# Swapping residues in a nanobody against a Pseudobutyrivibrio protein

The target is the peptidase propeptide and YPEB domain-containing protein from Pseudobutyrivibrio, possibly a single domain of it.

Target sequence: MKNNFASTFTSFNSLFANMVNRITEEKALRIVLSNLGYSEEEIQYSSVRGTTGEKVYDVKVIADGEAYYYTIDMTTGKCSLKNIVFA

Starting nanobody, numbered sequentially along the chain: QVQLVESGGGSVQAGGSLRLSCAASGTTLSDYAMGWFRQAPGKEREGVAALFPAEGSTYYADSVKGRFTVSLDNAKNTVYLQMNSLKPEDTALYYCAARYISGGGGVSPGSMTYWGQGTQVTVSA

Folding the sequences together gives this model.
């Protein structure tokens, strides 16, 4: 993780760079599906949520009647399963 | 090659406790995703809990959260399901199941490759 405390310009550009350098929602979903081992054709539902300034996407996938809740780090793609809602 | 053997089932009155065991042979559990499932007469098999041994993470069905706990004994290659505050609704045949973690898929009954033969749990009012 890089910190730059030296300038106001860096602060503004850090917000803009986070917006530009973050992984896409589509890639976040692909990371989750790869972790689960499903193709897009095998899932019943998916959603990806994340806003400007957040550090993670919240990803939900329903497959085989079960809901899987992940977070994906917007910069690194670090994939974390947070909850399973069983059928 | 992988064999799973459940034990520890039995009869208990409501409010009681039981501990189920799932002994695995032919492999190392860290290569697997594990699940506990149950099936009551006339009902479909349902997920109770999941365990990912390599990460040490566990997940529970809402109906058992706070009452059931999954744990792992790596030395014995055995997964446990501690069931506390048992209710008549918990009466079922309980199964442990596993799939290779690298094979992908979820932890639904349809995703599991290896199944034990089950152990009966009966909870009287």
């Amino acid at each position: 993780m890089k910190n730059n405390f030296a300038s106001t310009f860096t602060s503004f550009n850090s917000l803009f760079a986070n917006m530009v350098n973050r992984i896409t929602e589509e890639k976040a979903l692909r990371i989750v599906l790869s972790n689960l081992g499903y193709s897009e054709e095998e899932i019943q539902y998916s959603s990806v949520r994340g806003t400007t300034g957040e550090k993670v996407y919240d990803v939900k996938v329903i497959a085989d009647g079960e809901a899987y809740y992940y977070t994906i780090d917007m910069t690194t793609g670090k994939c974390s399963l947070k909850n399973i809602v069983f059928a | 090659q992988v064999q799973l053997v459940e034990s520890g089932g039995g009869s208990v009155q409501a409010g009681g406790s039981l501990r189920l065991s799932c002994a695995a042979s032919g492999t190392t559990l860290s290569d697997y995703a594990m699940g506990w499932f149950r099936q009551a007469p006339g009902k479909e098999r349902e997920g109770v809990a999941a365990l990912f041994p390599a990460e040490g993470s566990t997940y529970y069905a809402d109906s058992v959260k706070g009452r059931f706990t999954v744990s792992l004994d790596n030395a014995k290659n055995t997964v446990y399901l501690q069931m506390n505050s048992l209710k008549p609704e918990d009466t079922a045949l309980y199964y442990c199941a596993a799939r290779y973690i690298s094979g992908g898929g979820g932890v639904s009954p349809g995703s599991m490759t290896y199944w034990g033969q089950g152990t009966q749990v009966t909870v009287s009012a």

Nothing here is measured: every structure and every effect on binding is a model's prediction.

## Gly103Gln and Gly105Asn

In the binder's CDR3 loop, Gly103 has no steady contact, while Gly105 hydrogen-bonds backbone to backbone with target Leu36. How does binding shift, if at all, with Gly103Gln and Gly105Asn?

Result: Predicted binding shifts upward, making this candidate the running best. Asn105 adds backbone and side-chain bonds to target Asn35, and Gln103 grazes Leu36 and Gly37. Binder Arg99 now bonds to target Leu36, and binder Val107 and Ser108 to Tyr38, though they lose their respective holds on Ile84 and, by hydrogen bond, Asp64. Replacing flexible glycines may steady the loop.

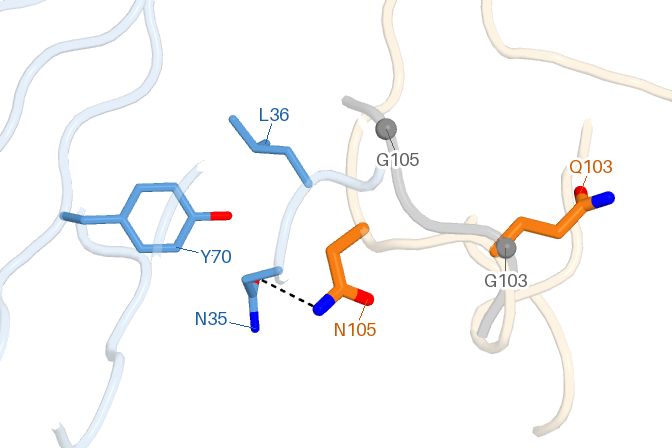
Gly105Asn and Gly103Gln near target Asn35 and Leu36, with old side chains gray, new ones orange and target residues blue. The close-ups each come from a single predicted structure, whose polar contacts are dashed; the text follows the consensus of the predictions, so the two can differ.

## Gly106Pro and Gly110Ser

These CDR3 glycines make backbone hydrogen bonds, Gly106 to target Leu36 and Gly110 to Asp64. Do Gly106Pro and Gly110Ser give the target a stronger partner?

Result: No, a much weaker one is predicted, with no reliable pose. Proline lacks a backbone NH and restricts bending, which could disturb the pairing with Leu36.

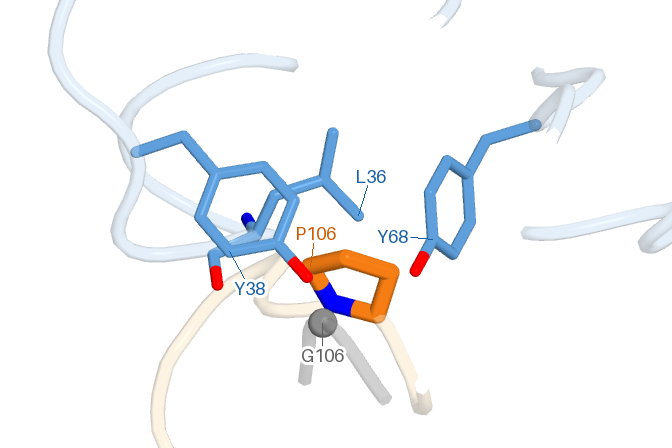
Gly106Pro on the earlier pose, near target Leu36 and Tyr38.

## Gly104Ala and Val107Lys

Binder Gly104 brushes target Asn35, Leu36 and Gly37, and Val107's backbone bonds to Tyr38 and Tyr68. True or false: Gly104Ala with Val107Lys would outperform the running best.

Result: False, it is expected to fall far short, and its placement is uncertain. The loop may need glycine's flexibility at 104, or lysine may sit poorly near target Ile84.

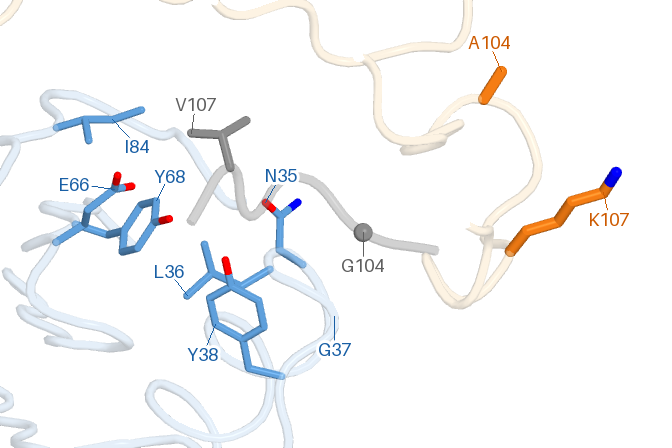
Val107Lys and Gly104Ala on the earlier pose, near target Leu36, Tyr68 and Ile84.

## Val107Phe and Ser108Ile

Beside binder Val107 and its backbone bonds, Ser108 hydrogen-bonds to target Tyr38, Ala63, Glu66 and Tyr68 and rests against Asp64. Do Val107Phe and Ser108Ile damage the interface?

Result: Yes, predicted binding suffers badly. Phe107 keeps the backbone bonds and reaches target Phe86, but binder Ala50 and Tyr59 lose that ring. Ile108 touches Tyr38, Asp64 and Glu66 without hydrogen bonding, probably a poor trade in such a polar patch.

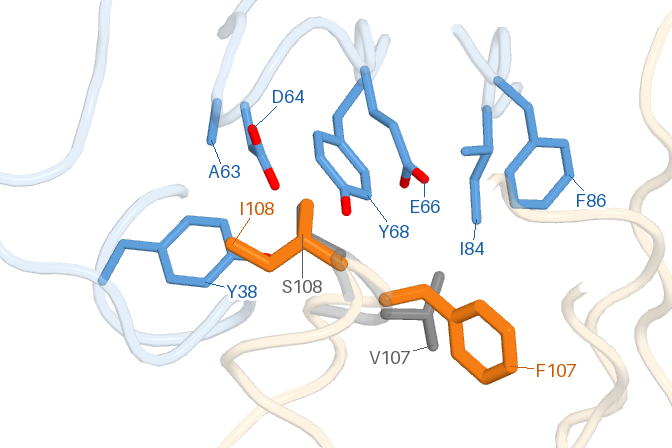
Ser108Ile and Val107Phe near target Tyr38, Asp64 and Phe86.

## Ala50Ile and Arg99Tyr

Ala50, in the binder's CDR2, lies against target Phe86, and Arg99 bonds to the Leu36 backbone. Which way does binding move with Ala50Ile and Arg99Tyr?

Result: Sharply downward in the prediction, with no dependable pose. Isoleucine may crowd Phe86, and tyrosine may miss arginine's bond.

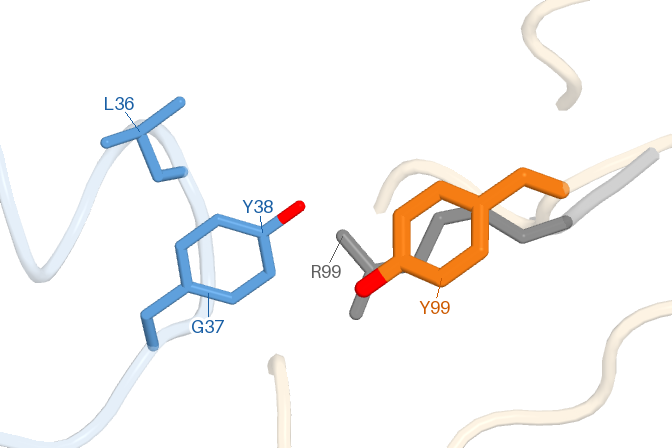
Arg99Tyr on the earlier pose, near target Leu36 and Gly37.

## Tyr59Lys and Gly110Leu

Binder Tyr59, in CDR2, bonds to the target's Leu81 backbone and nestles against Leu81, Asn83, Ile84 and Phe86; Gly110 bonds to Asp64. Do Tyr59Lys and Gly110Leu make a stronger partner?

Result: No, a far weaker one by prediction, with no settled placement. Lysine probably cannot replace a broad ring on this largely hydrophobic surface.

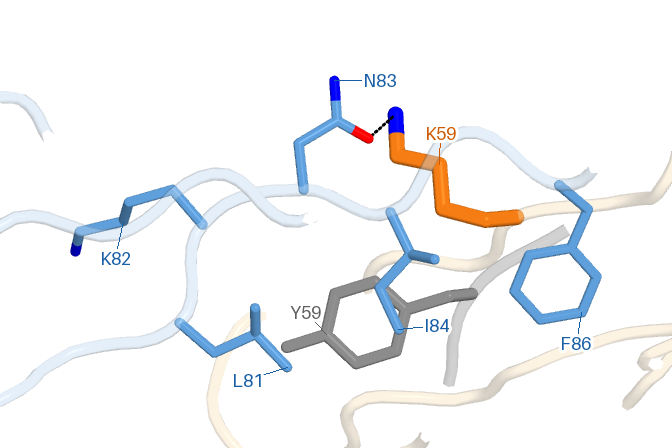
Tyr59Lys near target Leu81, Ile84 and Phe86.

## Asn105Gly and Val107Phe

Binder Asn105 bonds to target Asn35 and Leu36, and Val107 to Tyr38 and Tyr68. True or false: Asn105Gly with Val107Phe would beat the running best.

Result: False, it is predicted to trail badly. Phe107 meets target Ile84, but the bonds from 105 to Asn35 and from 107 to Tyr38 vanish. Binder Arg99 and Gly106 also release Leu36, suggesting a looser loop.

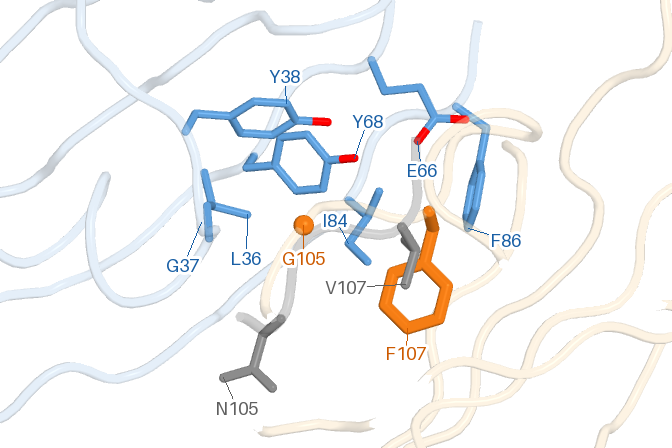
Val107Phe and Asn105Gly near target Leu36, Tyr68 and Ile84.

## Gly104Phe and Ser111Phe

Binder Gly104 skims target Asn35 through Gly37, while Ser111 touches and hydrogen-bonds to Tyr38. Do Gly104Phe and Ser111Phe harm the interface?

Result: Yes, modelled binding suffers greatly, and no trustworthy pose emerges. The added rings may be too bulky here.

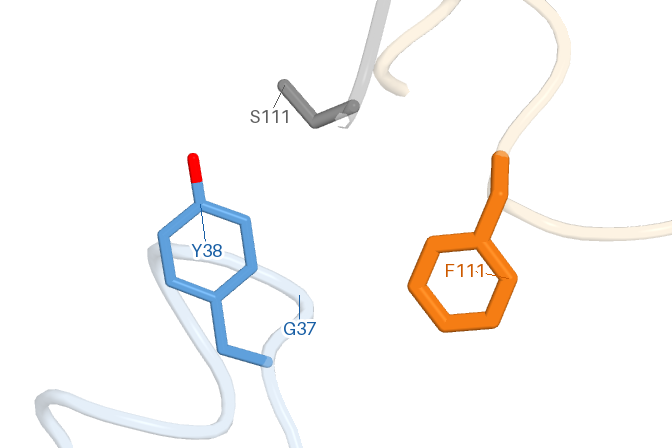
Ser111Phe on the earlier pose, near target Gly37 and Tyr38.

## Arg99Pro and Gly104Leu

Binder Arg99 bonds to target Leu36, which Gly104 only grazes. How does binding respond to Arg99Pro and Gly104Leu?

Result: It is predicted to drop steeply, leaving the pose unresolved. Proline cannot supply arginine's side-chain bond, and either swap could reshape CDR3.

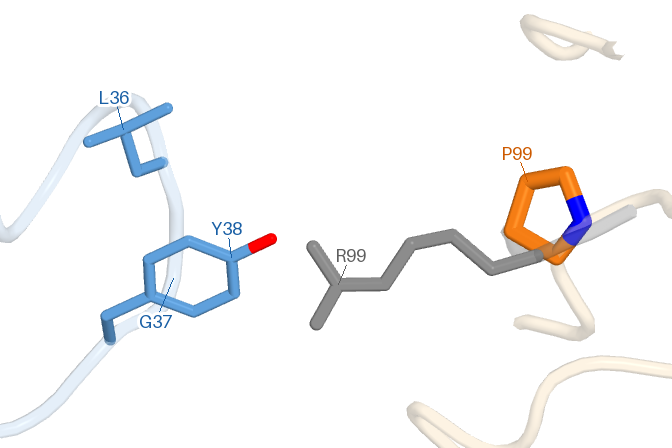
Arg99Pro on the earlier pose, near target Leu36 and Tyr38.

## Ala50Ser and Phe52Met

In CDR2, Ala50 contacts target Phe86, and Phe52 leans on Leu81 and Ile84. Does the target gain a stronger partner from Ala50Ser and Phe52Met?

Result: No, a much weaker one is expected, with no convincing pose. Adding a hydroxyl and removing a rigid ring may both erode hydrophobic packing.

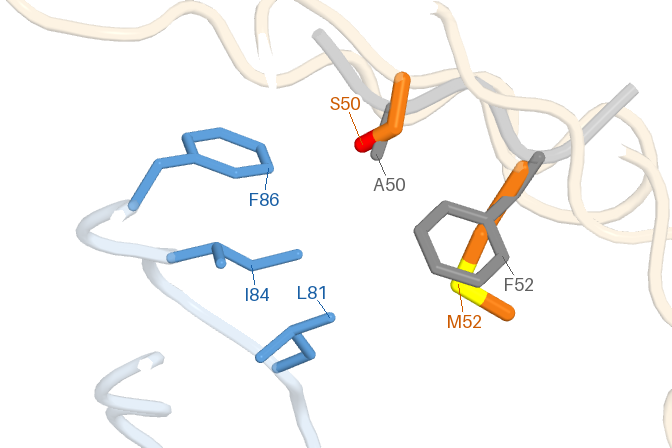
Phe52Met and Ala50Ser on the earlier pose, near target Leu81, Ile84 and Phe86.

## Gly106Phe and Gly110Pro

Binder Gly106 and Gly110 hold target Leu36 and Asp64, respectively, through their backbones. True or false: Gly106Phe with Gly110Pro would outperform the running best.

Result: False, it would fare far worse according to the model, which cannot place it confidently. Either swap might block a backbone shape the loop needs.

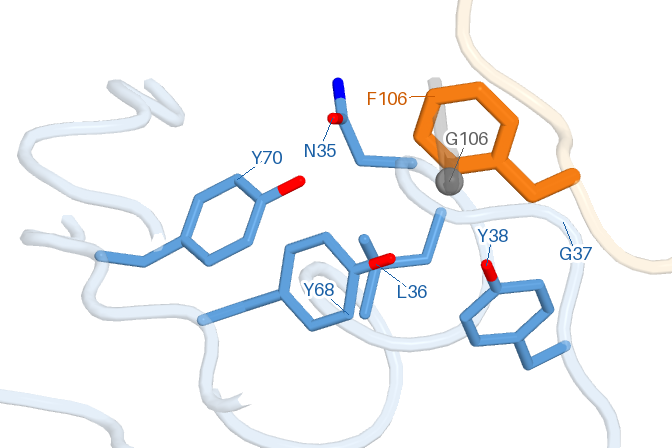
Gly106Phe on the earlier pose, near target Leu36, Tyr38 and Tyr68.

## Tyr100Asp and Ser111Met

Tyr100, in CDR3, has no steady target contact, and binder Ser111 bonds to target Tyr38. Do Tyr100Asp and Ser111Met damage the interface?

Result: No, predicted binding benefits, and this candidate becomes the running best. Met111 lies against target Gly37 and Tyr38, and binder Ser108 regains its Asp64 bond, although backbone bonds from 107, 108 and 110 are lost. Flexible methionine may fit well against the tyrosine ring. Asp100 makes no lasting contact, so any contribution from it is unexplained.

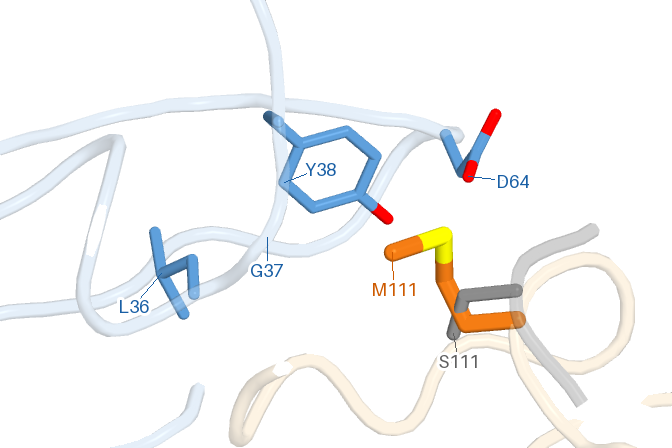
Ser111Met near target Gly37 and Tyr38.

## Tyr59Leu and Gly104Arg

Binder Tyr59 covers target Leu81, Asn83, Ile84 and Phe86, while Gly104 lightly touches Asn35 through Gly37. Where does binding go with Tyr59Leu and Gly104Arg?

Result: Far downward in the model, with no reliable pose. Leucine lacks the hydroxyl that bonds to Leu81, and this is another unfavorable pair that replaces Gly104.

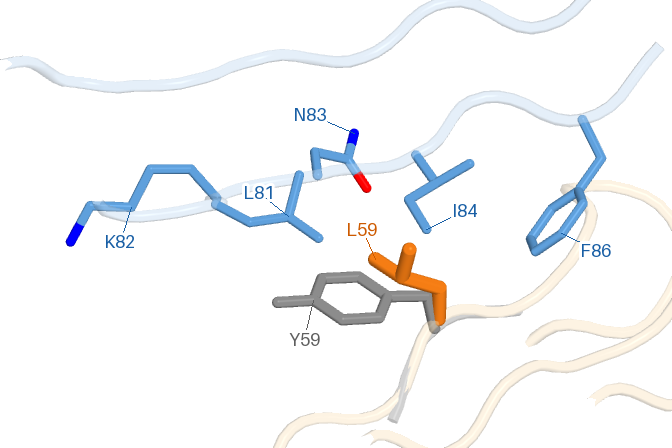
Tyr59Leu on the earlier pose, near target Leu81, Ile84 and Phe86.

## Asn105Gly and Met111Ser

Binder Asn105 bonds to target Asn35 and Leu36, and Met111 rests on Gly37 and Tyr38. Does restoring the starting residues, through Asn105Gly and Met111Ser, yield a stronger partner?

Result: No, a far weaker one is computed. Gly105 loses Asn35, Ser111 only brushes Tyr38, and binder Arg99 and Gly106 again release Leu36. Since Gln103 and Asp100 remain, at least one of the reversed swaps appears to matter.

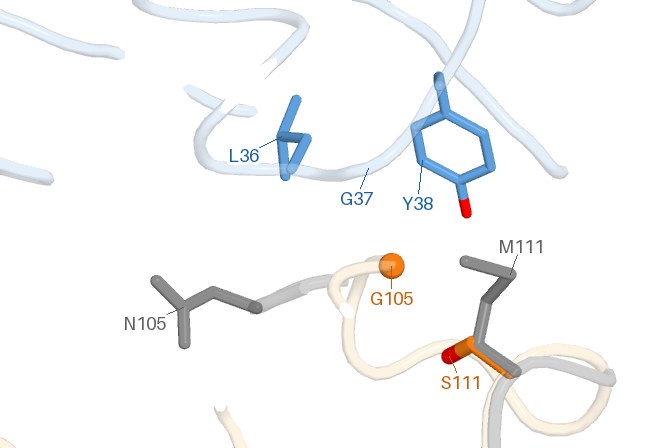
Asn105Gly and Met111Ser near target Leu36, Gly37 and Tyr38.

## Val107Tyr and Gly110Asp

Binder Val107 now bonds only to target Tyr68, and Gly110 has no steady contact. True or false: Val107Tyr with Gly110Asp would surpass the running best.

Result: False, it is predicted to lag far behind, and the pose shifts. Tyr107 reaches target Phe86 while binder Ala50 and Tyr59 lose it, suggesting competition for that ring. Asp110 finds no partner and may be repelled by target Asp64.

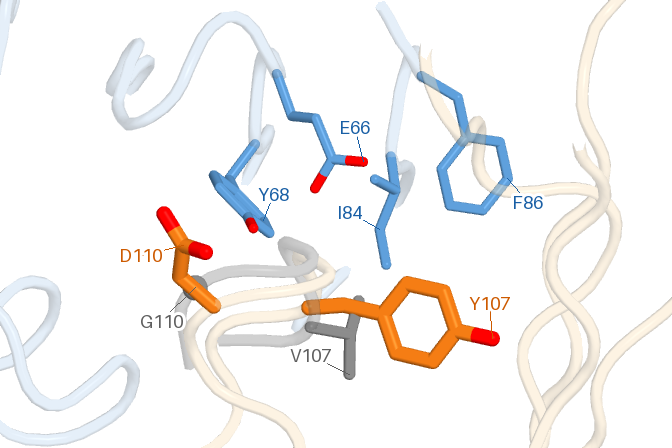
Val107Tyr and Gly110Asp, with target Tyr68, Ile84 and Phe86.

## Gly106Glu and Ser108His

Binder Gly106 pairs with the target's Leu36 backbone, and Ser108 bonds to Tyr38 and Asp64. Do Gly106Glu and Ser108His hurt the interface?

Result: Yes, binding is expected to suffer heavily, and the pose is uncertain. Both positions may lack room, and glutamate brings negative charge toward an acidic patch.

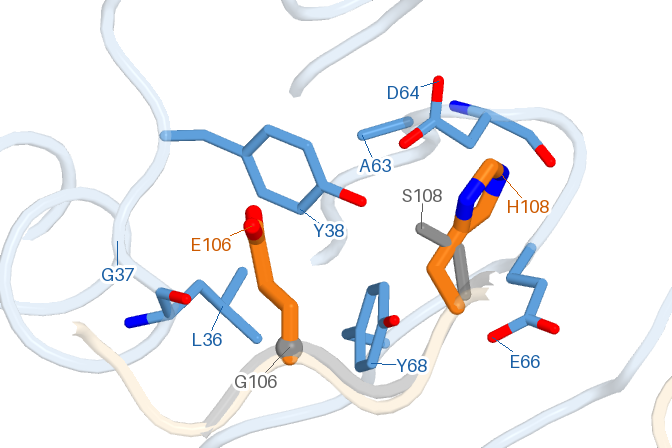
Ser108His and Gly106Glu on the earlier pose, near target Leu36, Tyr38 and Asp64.

## Arg99Met and Ser108Leu

The binder's Arg99 side chain bonds to target Leu36, and Ser108's to Tyr38 and Asp64. How does binding shift with Arg99Met and Ser108Leu?

Result: Strongly downward by prediction, without a credible pose. Neither hydrophobic side chain can donate those hydrogen bonds, a likely cause.

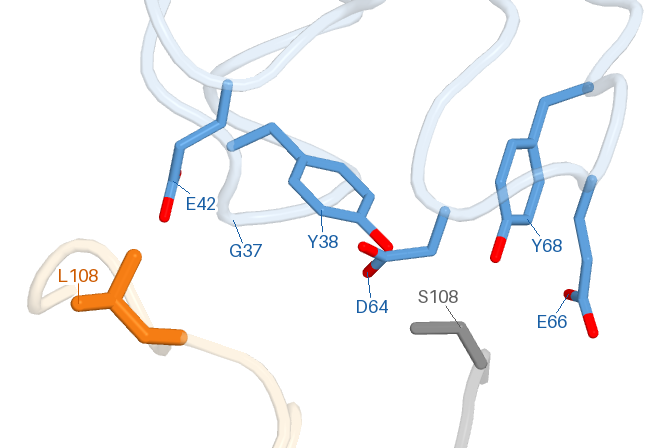
Ser108Leu on the earlier pose, near target Tyr38 and Asp64.

## Tyr59Leu and Val107Ala

Binder Tyr59 grips the target strand around Leu81, and Val107's backbone bonds to Tyr68. Do Tyr59Leu and Val107Ala offer a stronger partner?

Result: No, a much weaker one is modelled, with its placement in doubt. Every pair replacing Tyr59 fares poorly, hinting that its ring and hydroxyl matter.

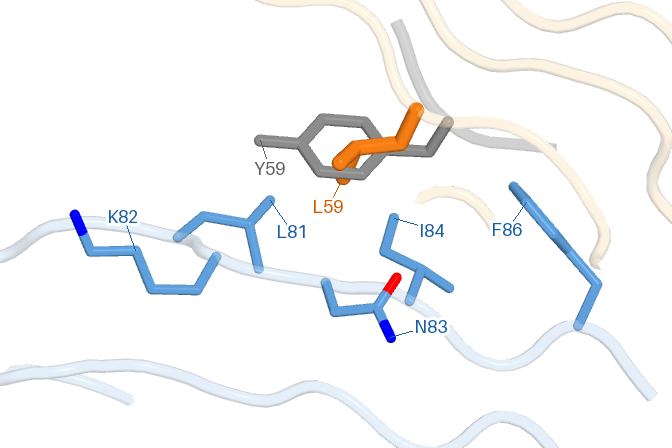
Tyr59Leu near target Leu81, Asn83 and Phe86.

## Asn105Lys and Gly110Arg

Binder Asn105 bonds to target Asn35 and Leu36, while Gly110 makes no lasting contact. True or false: Asn105Lys with Gly110Arg would outperform the running best.

Result: True, it is predicted to do so, and both swaps are kept. Arg110 forms salt bridges with target Glu42 and Asp64, plausibly outweighing the contacts that binder Phe52 loses with Ile84 and Met111 with Gly37. Lys105 retains the backbone bonds without asparagine's side-chain bond, so that bond seems dispensable.

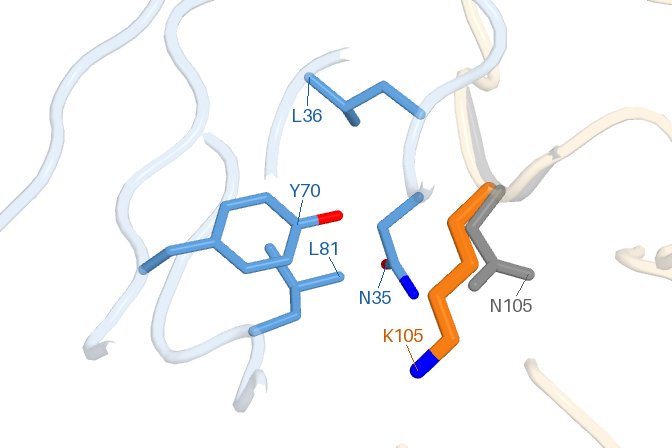
Asn105Lys near target Asn35, Leu36 and Tyr70.

## The resulting design

The best design overall carries Tyr100Asp, Gly103Gln, Gly105Lys, Gly110Arg and Ser111Met. It is predicted to bind far better than the start, with a confidently modelled interface.

Final sequence: QVQLVESGGGSVQAGGSLRLSCAASGTTLSDYAMGWFRQAPGKEREGVAALFPAEGSTYYADSVKGRFTVSLDNAKNTVYLQMNSLKPEDTALYYCAARDISQGKGVSPRMMTYWGQGTQVTVSA

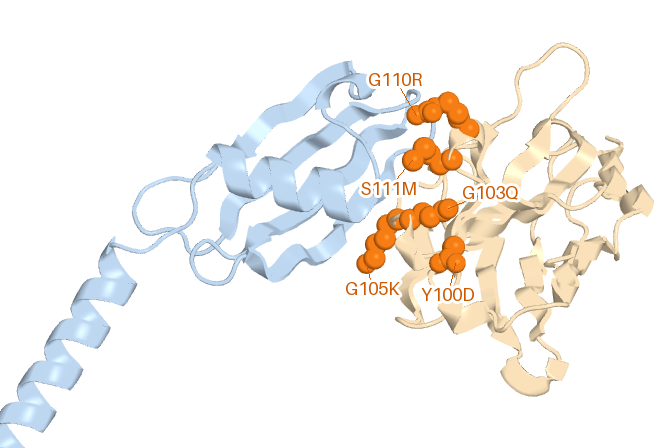
The whole final complex, target pale blue and binder pale orange, with side chains changed from the start as orange spheres.

## What does this target want from a binder?

Because swaps come in pairs, single-position preferences are inferences. Against target Leu81, Asn83, Ile84 and Phe86, the predictions favor hydrophobic cover from the binder: aromatic Phe52 and Tyr59, with small Ala50 and framework Ala61.

At target Asn35 and Leu36, they favor backbone pairing through binder 105 and 106, with asparagine or lysine at 105, glycines on either side and Arg99 as a hydrogen-bond donor. Around target Tyr38, Glu42, Asp64 and Tyr68, they favor compact Val107, small polar Ser108, positive Arg110 and flexible, hydrophobic Met111.

The predictions argue against rings at 107, larger side chains at 108, negative charge at 110, prolines at 99, 106 or 110, a return to glycine at 105, and replacing Tyr59, Arg99, Gly104 or Gly106.